The starting design is a 77-residue minibinder with three helices, modelled against an AAA family ATPase from Bacillales.

Target sequence: MHDIKKSVAVYLISGPLGVGKSTVSKTLANAMNQCAWIEGDLLLHIYRGETEPPWEERLRLAWLNISAVTRNLLRNGLDVVIDFVVEDELQWFYDQLSDLDATLHYVVLHAEPDTLTDRLNQRGDVQYIHRSLFLRNKLMASPTNERFLLDADRKRPEELAEEIVKDARFRIQGCSFP

Starting design: GFDLNYRFKTKQELFEFIFEQFFEAVREYLPGYSEDQAERLLYDFVLRYFKKVKTVKEVLDAIEEYIAAQLAWLASQ

Predicted starting complex, target first:
């Protein structure tokens, strides 16, 4: 058995609710040879019982767990695709991988307010429109995200996945975000 | 879900009222919280409570319960 270690990659797919993060992430992960797909929102909802940690602690624990699972998968030769909203955690997450020989790709999907509203309405998720539009505005306004923005309004998931893989602007180059 | 006969013509009007009540409670009881923090708390509140409540009174009671839990957490730090 040869043990030539291939280079591994992490794709972190951010964006507001309703933008298609999970569809694009699933499409991207399915196109890879050996890949794990992590739906980050599921890790916010693993708690049971009479009490659960408050939101900020659940979010903190979700990132710790995503980091730990991602590290284990990368060390076992798998690429990783993560769909999860990234607000202030990008530099911290990058740092958690810095001792590994892995590349991090970061993408912030965006769409027009009407697109997000219509998609959430069609899903029966009117209660999440407010959060979706708030996140859209926050993510698009962040200078850190500017290079990583990808317009999801008029492209199929397969087209978006291809751009994510081929366009070097999504690859983080091993320094602090400029 | 929600009972629209509480004088709201659309779900959007009802949700706008509820969200403003939630933000008023955050401003009153958690005044050090930023807009980002308040929006995350609102999202968490919606995730946890909107399946459970059917009336405006129930949701207003749930806001009080939720805020009290946040205060209890802060006191335990």
């Amino acid at each position: 058995m040869h043990d030539i270690k291939k280079s591994v990659a992490v794709y972190l797919i951010s964006g507001p609710l309703g933008v298609g993060k999970s569809t694009v992430s699933k499409t991207l992960a399915n196109a890879m040879n050996q890949c794990a797909w992590i739906e980050g929102d599921l890790l916010l909802h693993i708690y049971r019982g009479e009490t659960e940690p408050p939101w900020e602690e659940r979010l903190r624990l979700a990132w710790l767990n995503i980091s730990a699972v991602t590290r284990n998968l990368l060390r076992n030769g798998l690429d990783v695709v993560i769909d999860f909203v990234v607000e202030d955690e990008l530099q911290w997450f990058y740092d958690q991988l810095s001792d590994l020989d892995a590349t991090l790709h970061y993408v912030v999907l965006h769409a027009e307010p009407d697109t997000l509203t219509d998609r959430l309405n069609q899903r029966g998720d009117v209660q999440y429109i407010h959060r979706s539009l708030f996140l859209r505005n926050k993510l698009m306004a962040s200078p850190t995200n500017e290079r990583f923005l990808l317009d999801a309004d008029r492209k199929r998931p397969e087209e978006l996945a291809e751009e994510i893989v081929k366009d070097a602007r999504f690859r983080i180059q091993g320094c602090s975000f400029p | 879900g929600f009972d629209l006969n509480y004088r709201f013509k659309t779900k959007q009007e009802l949700f706008e009222f509820i969200f403003e009540q939630f933000f008023e409670a955050v401003r009153e009881y958690l005044p050090g919280y930023s807009e980002d923090q308040a929006e995350r708390l609102l999202y968490d509140f919606v995730l946890r409570y909107f399946k459970k409540v059917k009336t405006v009174k129930e949701v207003l009671d749930a806001i009080e319960e939720y805020i009290a839990a946040q205060l209890a957490w802060l006191a335990s730090q």

Helix 2 supplies most of the interface, with its Tyr43 nestled among target Leu17, Trp55, Tyr128 and Arg131. Helix 1 rests against target Val126, Gln127 and His130, while helix 3 reaches target Pro54 and Glu57. All structures here are predicted, and every binding outcome is computed from them rather than measured. Each step edits the template, meaning the best binder so far.

With Phe15Tyr and Glu16Asp applied, binding is presumably enhanced. The ring at position 15 in helix 1 keeps target Gln127 and trades Val126 for His130, while position 16 makes no lasting contact either way. Elsewhere, binder Lys11 gains a hydrogen bond to the backbone of target Gly124, and binder Tyr33 and Gln70 bond to target Glu56. Neither edit can be credited alone, and both enter the template.

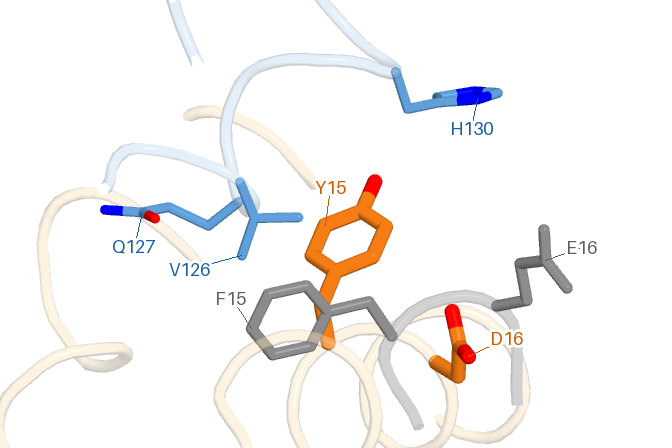
Phe15Tyr and Glu16Asp, with old side chains in gray, new ones in orange, and target Val126, Gln127 and His130 in blue. Throughout, dashed lines are the polar contacts of just the one model drawn; the text counts only contacts that most of the models share.

Pairing Leu47Asn with Phe50Glu appears to impair predicted binding. These helix 2 positions still touch target Tyr128 and Gln127 respectively, and Asn47 even adds a hydrogen bond. Polar groups are costly to strip of water, which may outweigh that gain. The template stands.

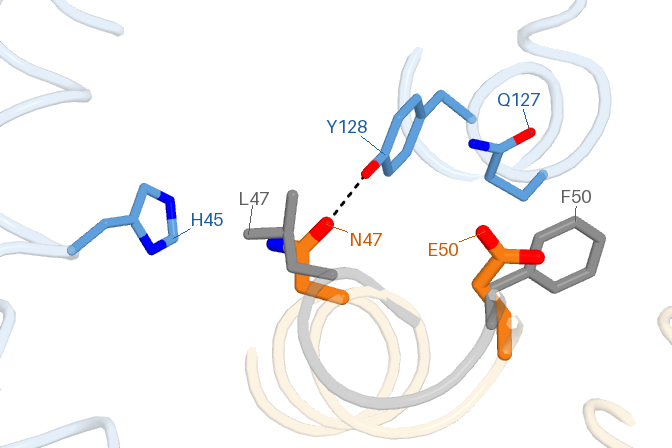
Leu47Asn and Phe50Glu beside target His45, Gln127 and Tyr128.

Next come Phe19Val and Phe50Tyr, predicted to make binding far looser than the template's. The short valine loses hold of target His130, whereas Tyr50 still meets target Gln127. The hydrogen bonds gained in the first step also vanish. Lost reach at position 19 is a plausible cause, and both edits are dropped.

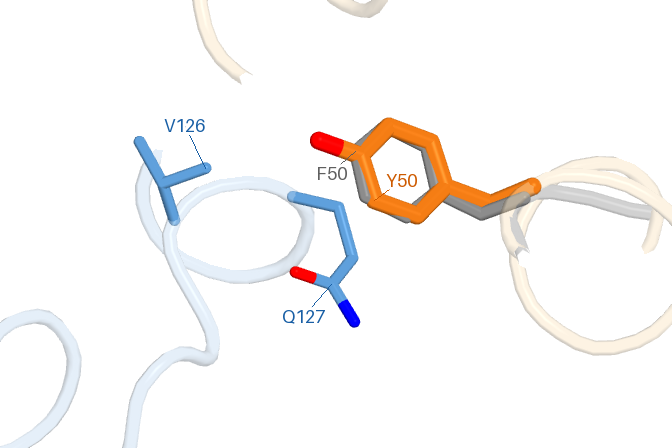
Phe50Tyr beside target Val126 and Gln127.

Introducing Tyr15Asn and Asp44Glu sharply lowers predicted affinity. Asn15 only grazes target Val126 and Gln127, where the ring lay against Gln127 and His130. Glu44 preserves the aspartate's contact with target Trp55 and salt bridge to target Arg58, so suspicion falls mainly on the missing ring. Neither edit is kept.

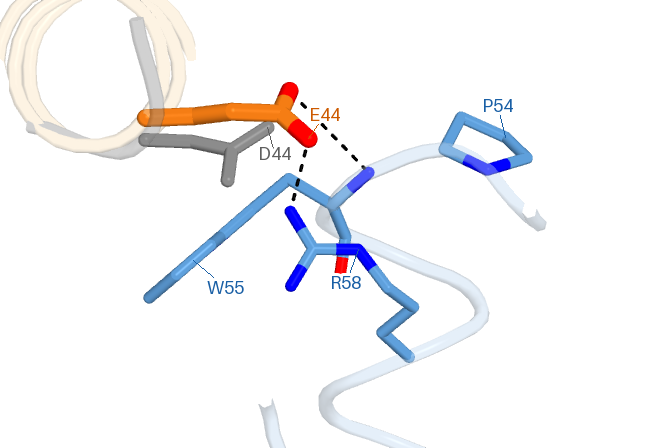
Asp44Glu near target Pro54, Trp55 and Arg58.

With Tyr43His and Gln70Tyr in place, modelled binding is about the same as for the template, which is retained. The smaller His43 loses target Leu17 but holds Trp55, Tyr128 and Arg131. On helix 3, Tyr70 keeps the hydrogen bond to target Glu56 and adds packing there and on Pro54. A loss and a gain may be cancelling.

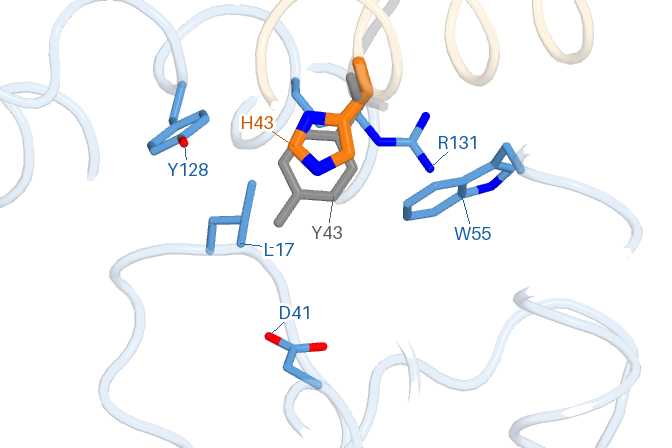
Tyr43His among target Leu17, Trp55, Tyr128 and Arg131.

What Leu47Tyr and Phe50Tyr do to predicted binding is leave it as is. Position 47 shifts from target Tyr128 to His45, and position 50 stays on target Gln127. The template is unchanged, but the tolerance of Tyr50 here points to Phe19Val as the likelier cause of that earlier loss.

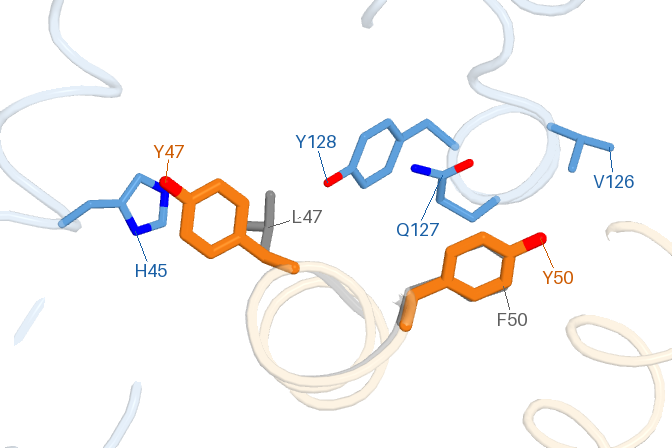
Leu47Tyr and Phe50Tyr with target His45, Val126, Gln127 and Tyr128.

With Asp36Ile applied, binding is expected to be greatly reduced. Isoleucine, early in helix 2, still touches target Lys138 but cannot form the aspartate's salt bridge, and binder Lys11 loses its grip too. The bridge seems worth more than relief from the nearby negative charges of target Glu87 and Asp88. Asp36 stays.

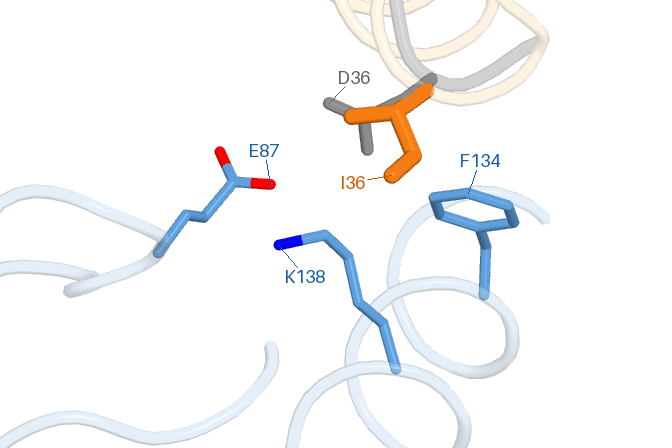
Asp36Ile near target Glu87, Phe134 and Lys138.

Combining Tyr43Asn with Phe50Thr appears to impair modelled binding severely. Asn43 retains only target Arg131, giving up Leu17, Trp55 and Tyr128, and Thr50 falls away from target Gln127. Small polar side chains probably cannot cover the surface the rings did. Both edits are set aside.

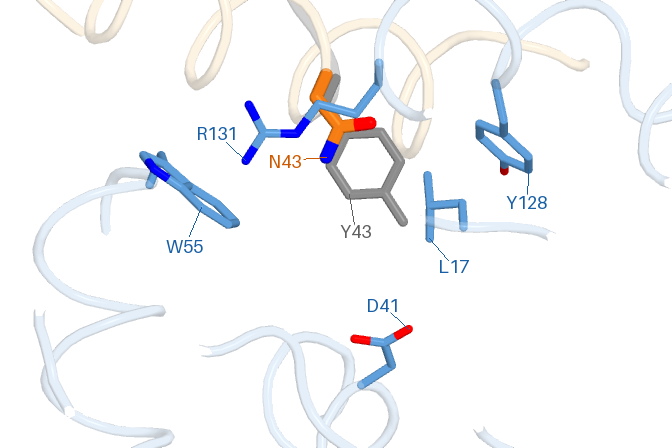
Tyr43Asn among target Leu17, Trp55, Tyr128 and Arg131.

Next come Tyr15Phe and Phe19Arg, predicted to make binding tighter than the template's. Phe15 lies on target Gln127 and His130 as tyrosine did, and Arg19 is long enough to keep the contact with that histidine. These unchanged contacts do not explain the gain. Both edits enter the template.

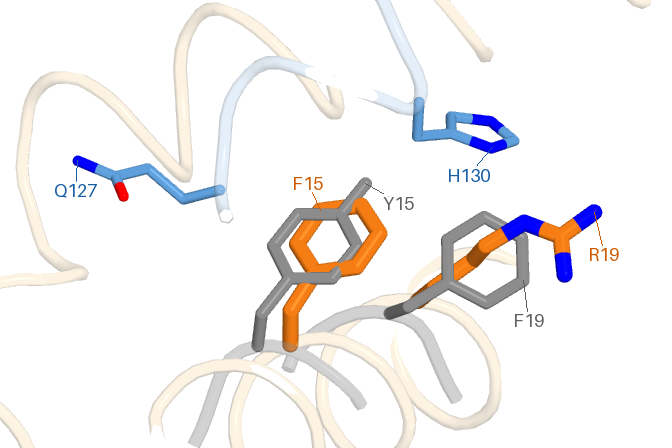
Tyr15Phe and Phe19Arg beside target Gln127 and His130.

Introducing Phe15Asn lowers computed affinity. Asn15 keeps target Gln127 but loses His130, and binder Glu39 also lets go of that histidine. This step isolates position 15 and suggests that a ring there helps seat the neighbouring interface. Phe15 stays.

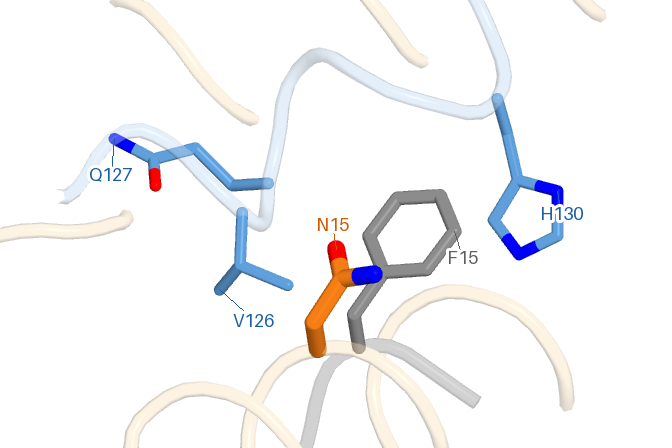
Phe15Asn beside target Val126, Gln127 and His130.

With Glu39Asp in place, predicted binding is about the same as for the template. The shorter acid on helix 2 still hydrogen-bonds to target His130 and touches Phe134, while exchanging packing on the histidine for a salt bridge to target Arg131. The trade looks even, and Glu39 remains.

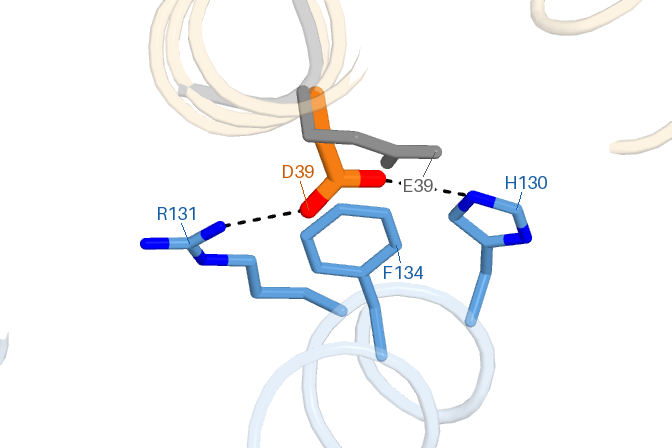
Glu39Asp with target His130, Arg131 and Phe134.

Gln70Arg leaves modelled binding essentially as it is. A hydrogen bond to target Glu56 becomes a salt bridge, perhaps adding little because water competes for both charges. The template keeps Gln70.

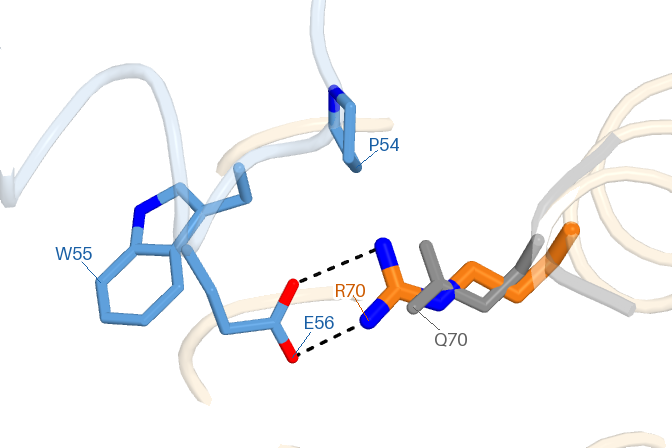
Gln70Arg near target Pro54, Trp55 and Glu56.

With Arg19Thr and Glu39Trp applied, expected binding is much reduced. Thr19, like valine before it, no longer reaches target His130. Trp39 touches that histidine but forfeits the hydrogen bond and the contact with target Phe134. A poorer hold around the histidine is the likely problem, and neither edit is kept.

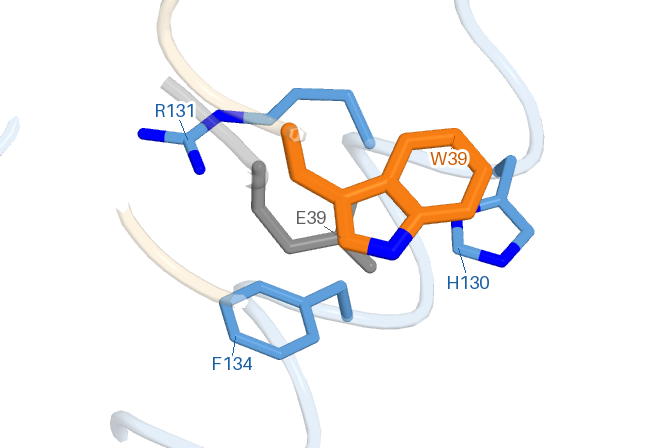
Glu39Trp with target His130, Arg131 and Phe134.

Arg40Asp appears to improve predicted binding. In the template, this helix 2 arginine pairs with target Glu87 and Asp88 but sits near the positive Arg131 and Lys138. Aspartate keeps the contact with target Trp55 and bridges to Arg131 instead. Turning that repulsion into attraction seems to outweigh having target Glu87 close by. Asp40 enters the template.

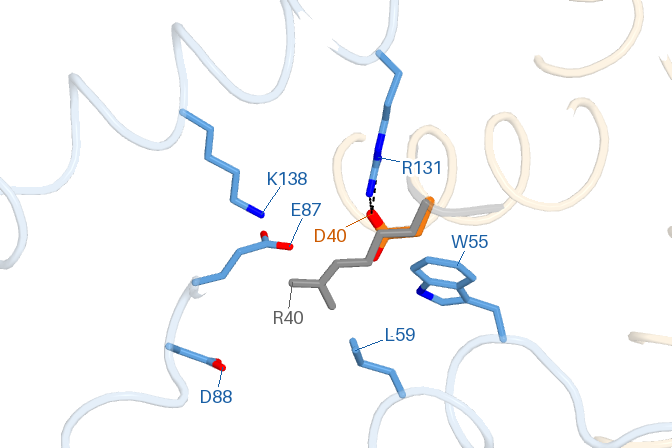
Arg40Asp among target Trp55, Glu87, Asp88, Arg131 and Lys138.

Next come Asp40Tyr and Tyr43Phe, predicted to make binding looser than the template's. Tyr40 leans on target Trp55 and Arg131 without the salt bridge, and Phe43 loses contact with that tryptophan. Either loss could matter, and the template stands.

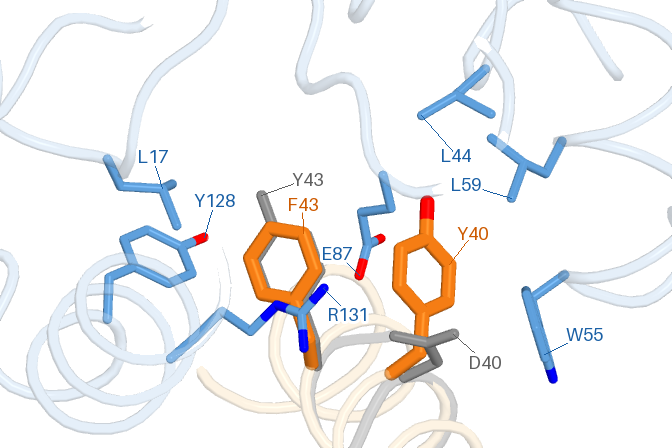
Asp40Tyr and Tyr43Phe with target Leu17, Trp55, Glu87, Tyr128 and Arg131.

Introducing Leu47Val keeps computed affinity roughly level. Valine touches target Tyr128 as leucine does, so a smaller hydrophobic group seems sufficient. With no clear gain, Leu47 remains.

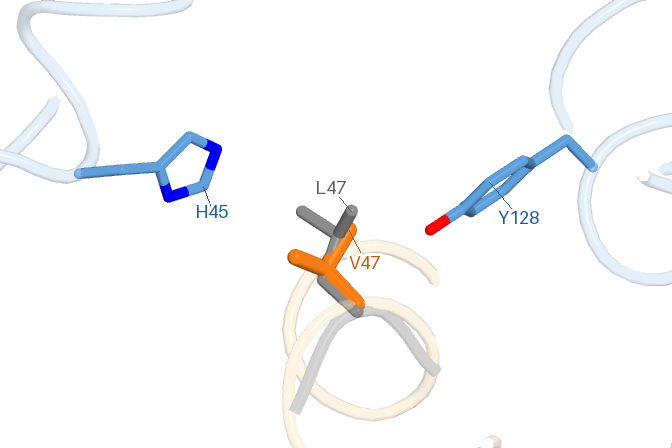
Leu47Val beside target His45 and Tyr128.

With Asp40Ile and Tyr43Trp in place, modelled binding is far weaker than for the template. Ile40 still meets target Trp55 but cannot pair with Arg131, and the bulkier Trp43 loses target Tyr128. Added hydrophobic surface apparently does not replace those contacts. Both edits are dropped.

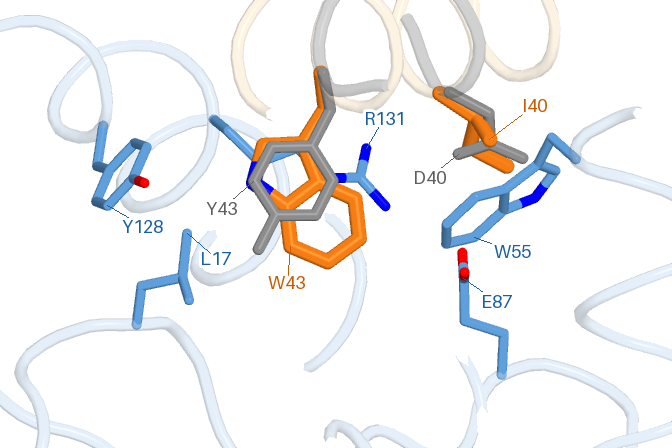
Asp40Ile and Tyr43Trp with target Leu17, Trp55, Glu87, Tyr128 and Arg131.

What Phe15Met and Asp40Glu do to predicted binding is weaken it greatly. Met15 keeps target Gln127 but loses His130. Glu40 hydrogen-bonds to target Trp55, yet misses the bridge to Arg131 while remaining near Glu87. The acid's length may therefore matter, though this step cannot separate that from the loss of the ring. The template holds.

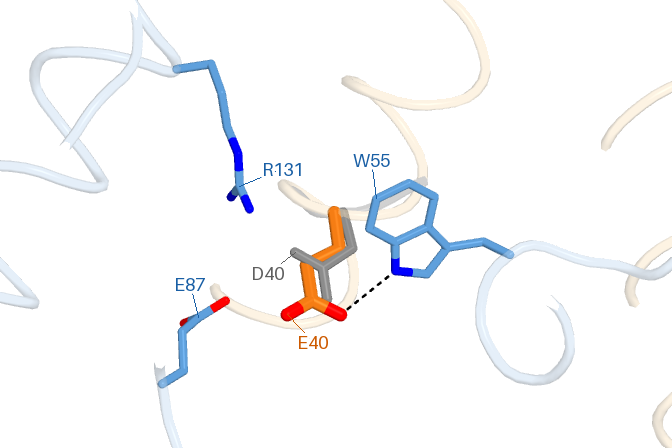
Asp40Glu near target Trp55, Glu87 and Arg131.

The best design overall carries Glu16Asp, Phe19Arg and Arg40Asp, and is predicted to bind far better than the start, with a confidently modelled interface.

Final design: GFDLNYRFKTKQELFDFIREQFFEAVREYLPGYSEDQAEDLLYDFVLRYFKKVKTVKEVLDAIEEYIAAQLAWLASQ

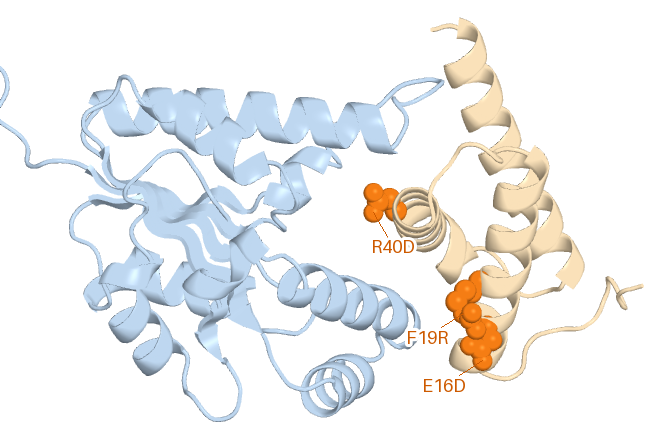
The final complex, with the target pale blue, the binder pale orange, and side chains that differ from the start as orange spheres.

The predictions favor a binder that covers the target's Gln127, Tyr128 and His130 and matches the positive charges nearby. On helix 1, that means an aromatic ring at 15 and a side chain at 19, such as arginine, long enough to reach target His130. On helix 2, it means aspartates at 36 and 40 for target Lys138 and Arg131, an acid of either length at 39, and a ring at 43, preferably tyrosine, touching both target Trp55 and Tyr128. Binder positions 47 and 50 accept some variety among hydrophobic or aromatic groups, and 70 takes glutamine or arginine. The predictions argue against short side chains at 19, small polar replacements for the interface rings, making 47 and 50 polar together, and giving up either the Asp36 or the Asp40 salt bridge for hydrophobic bulk.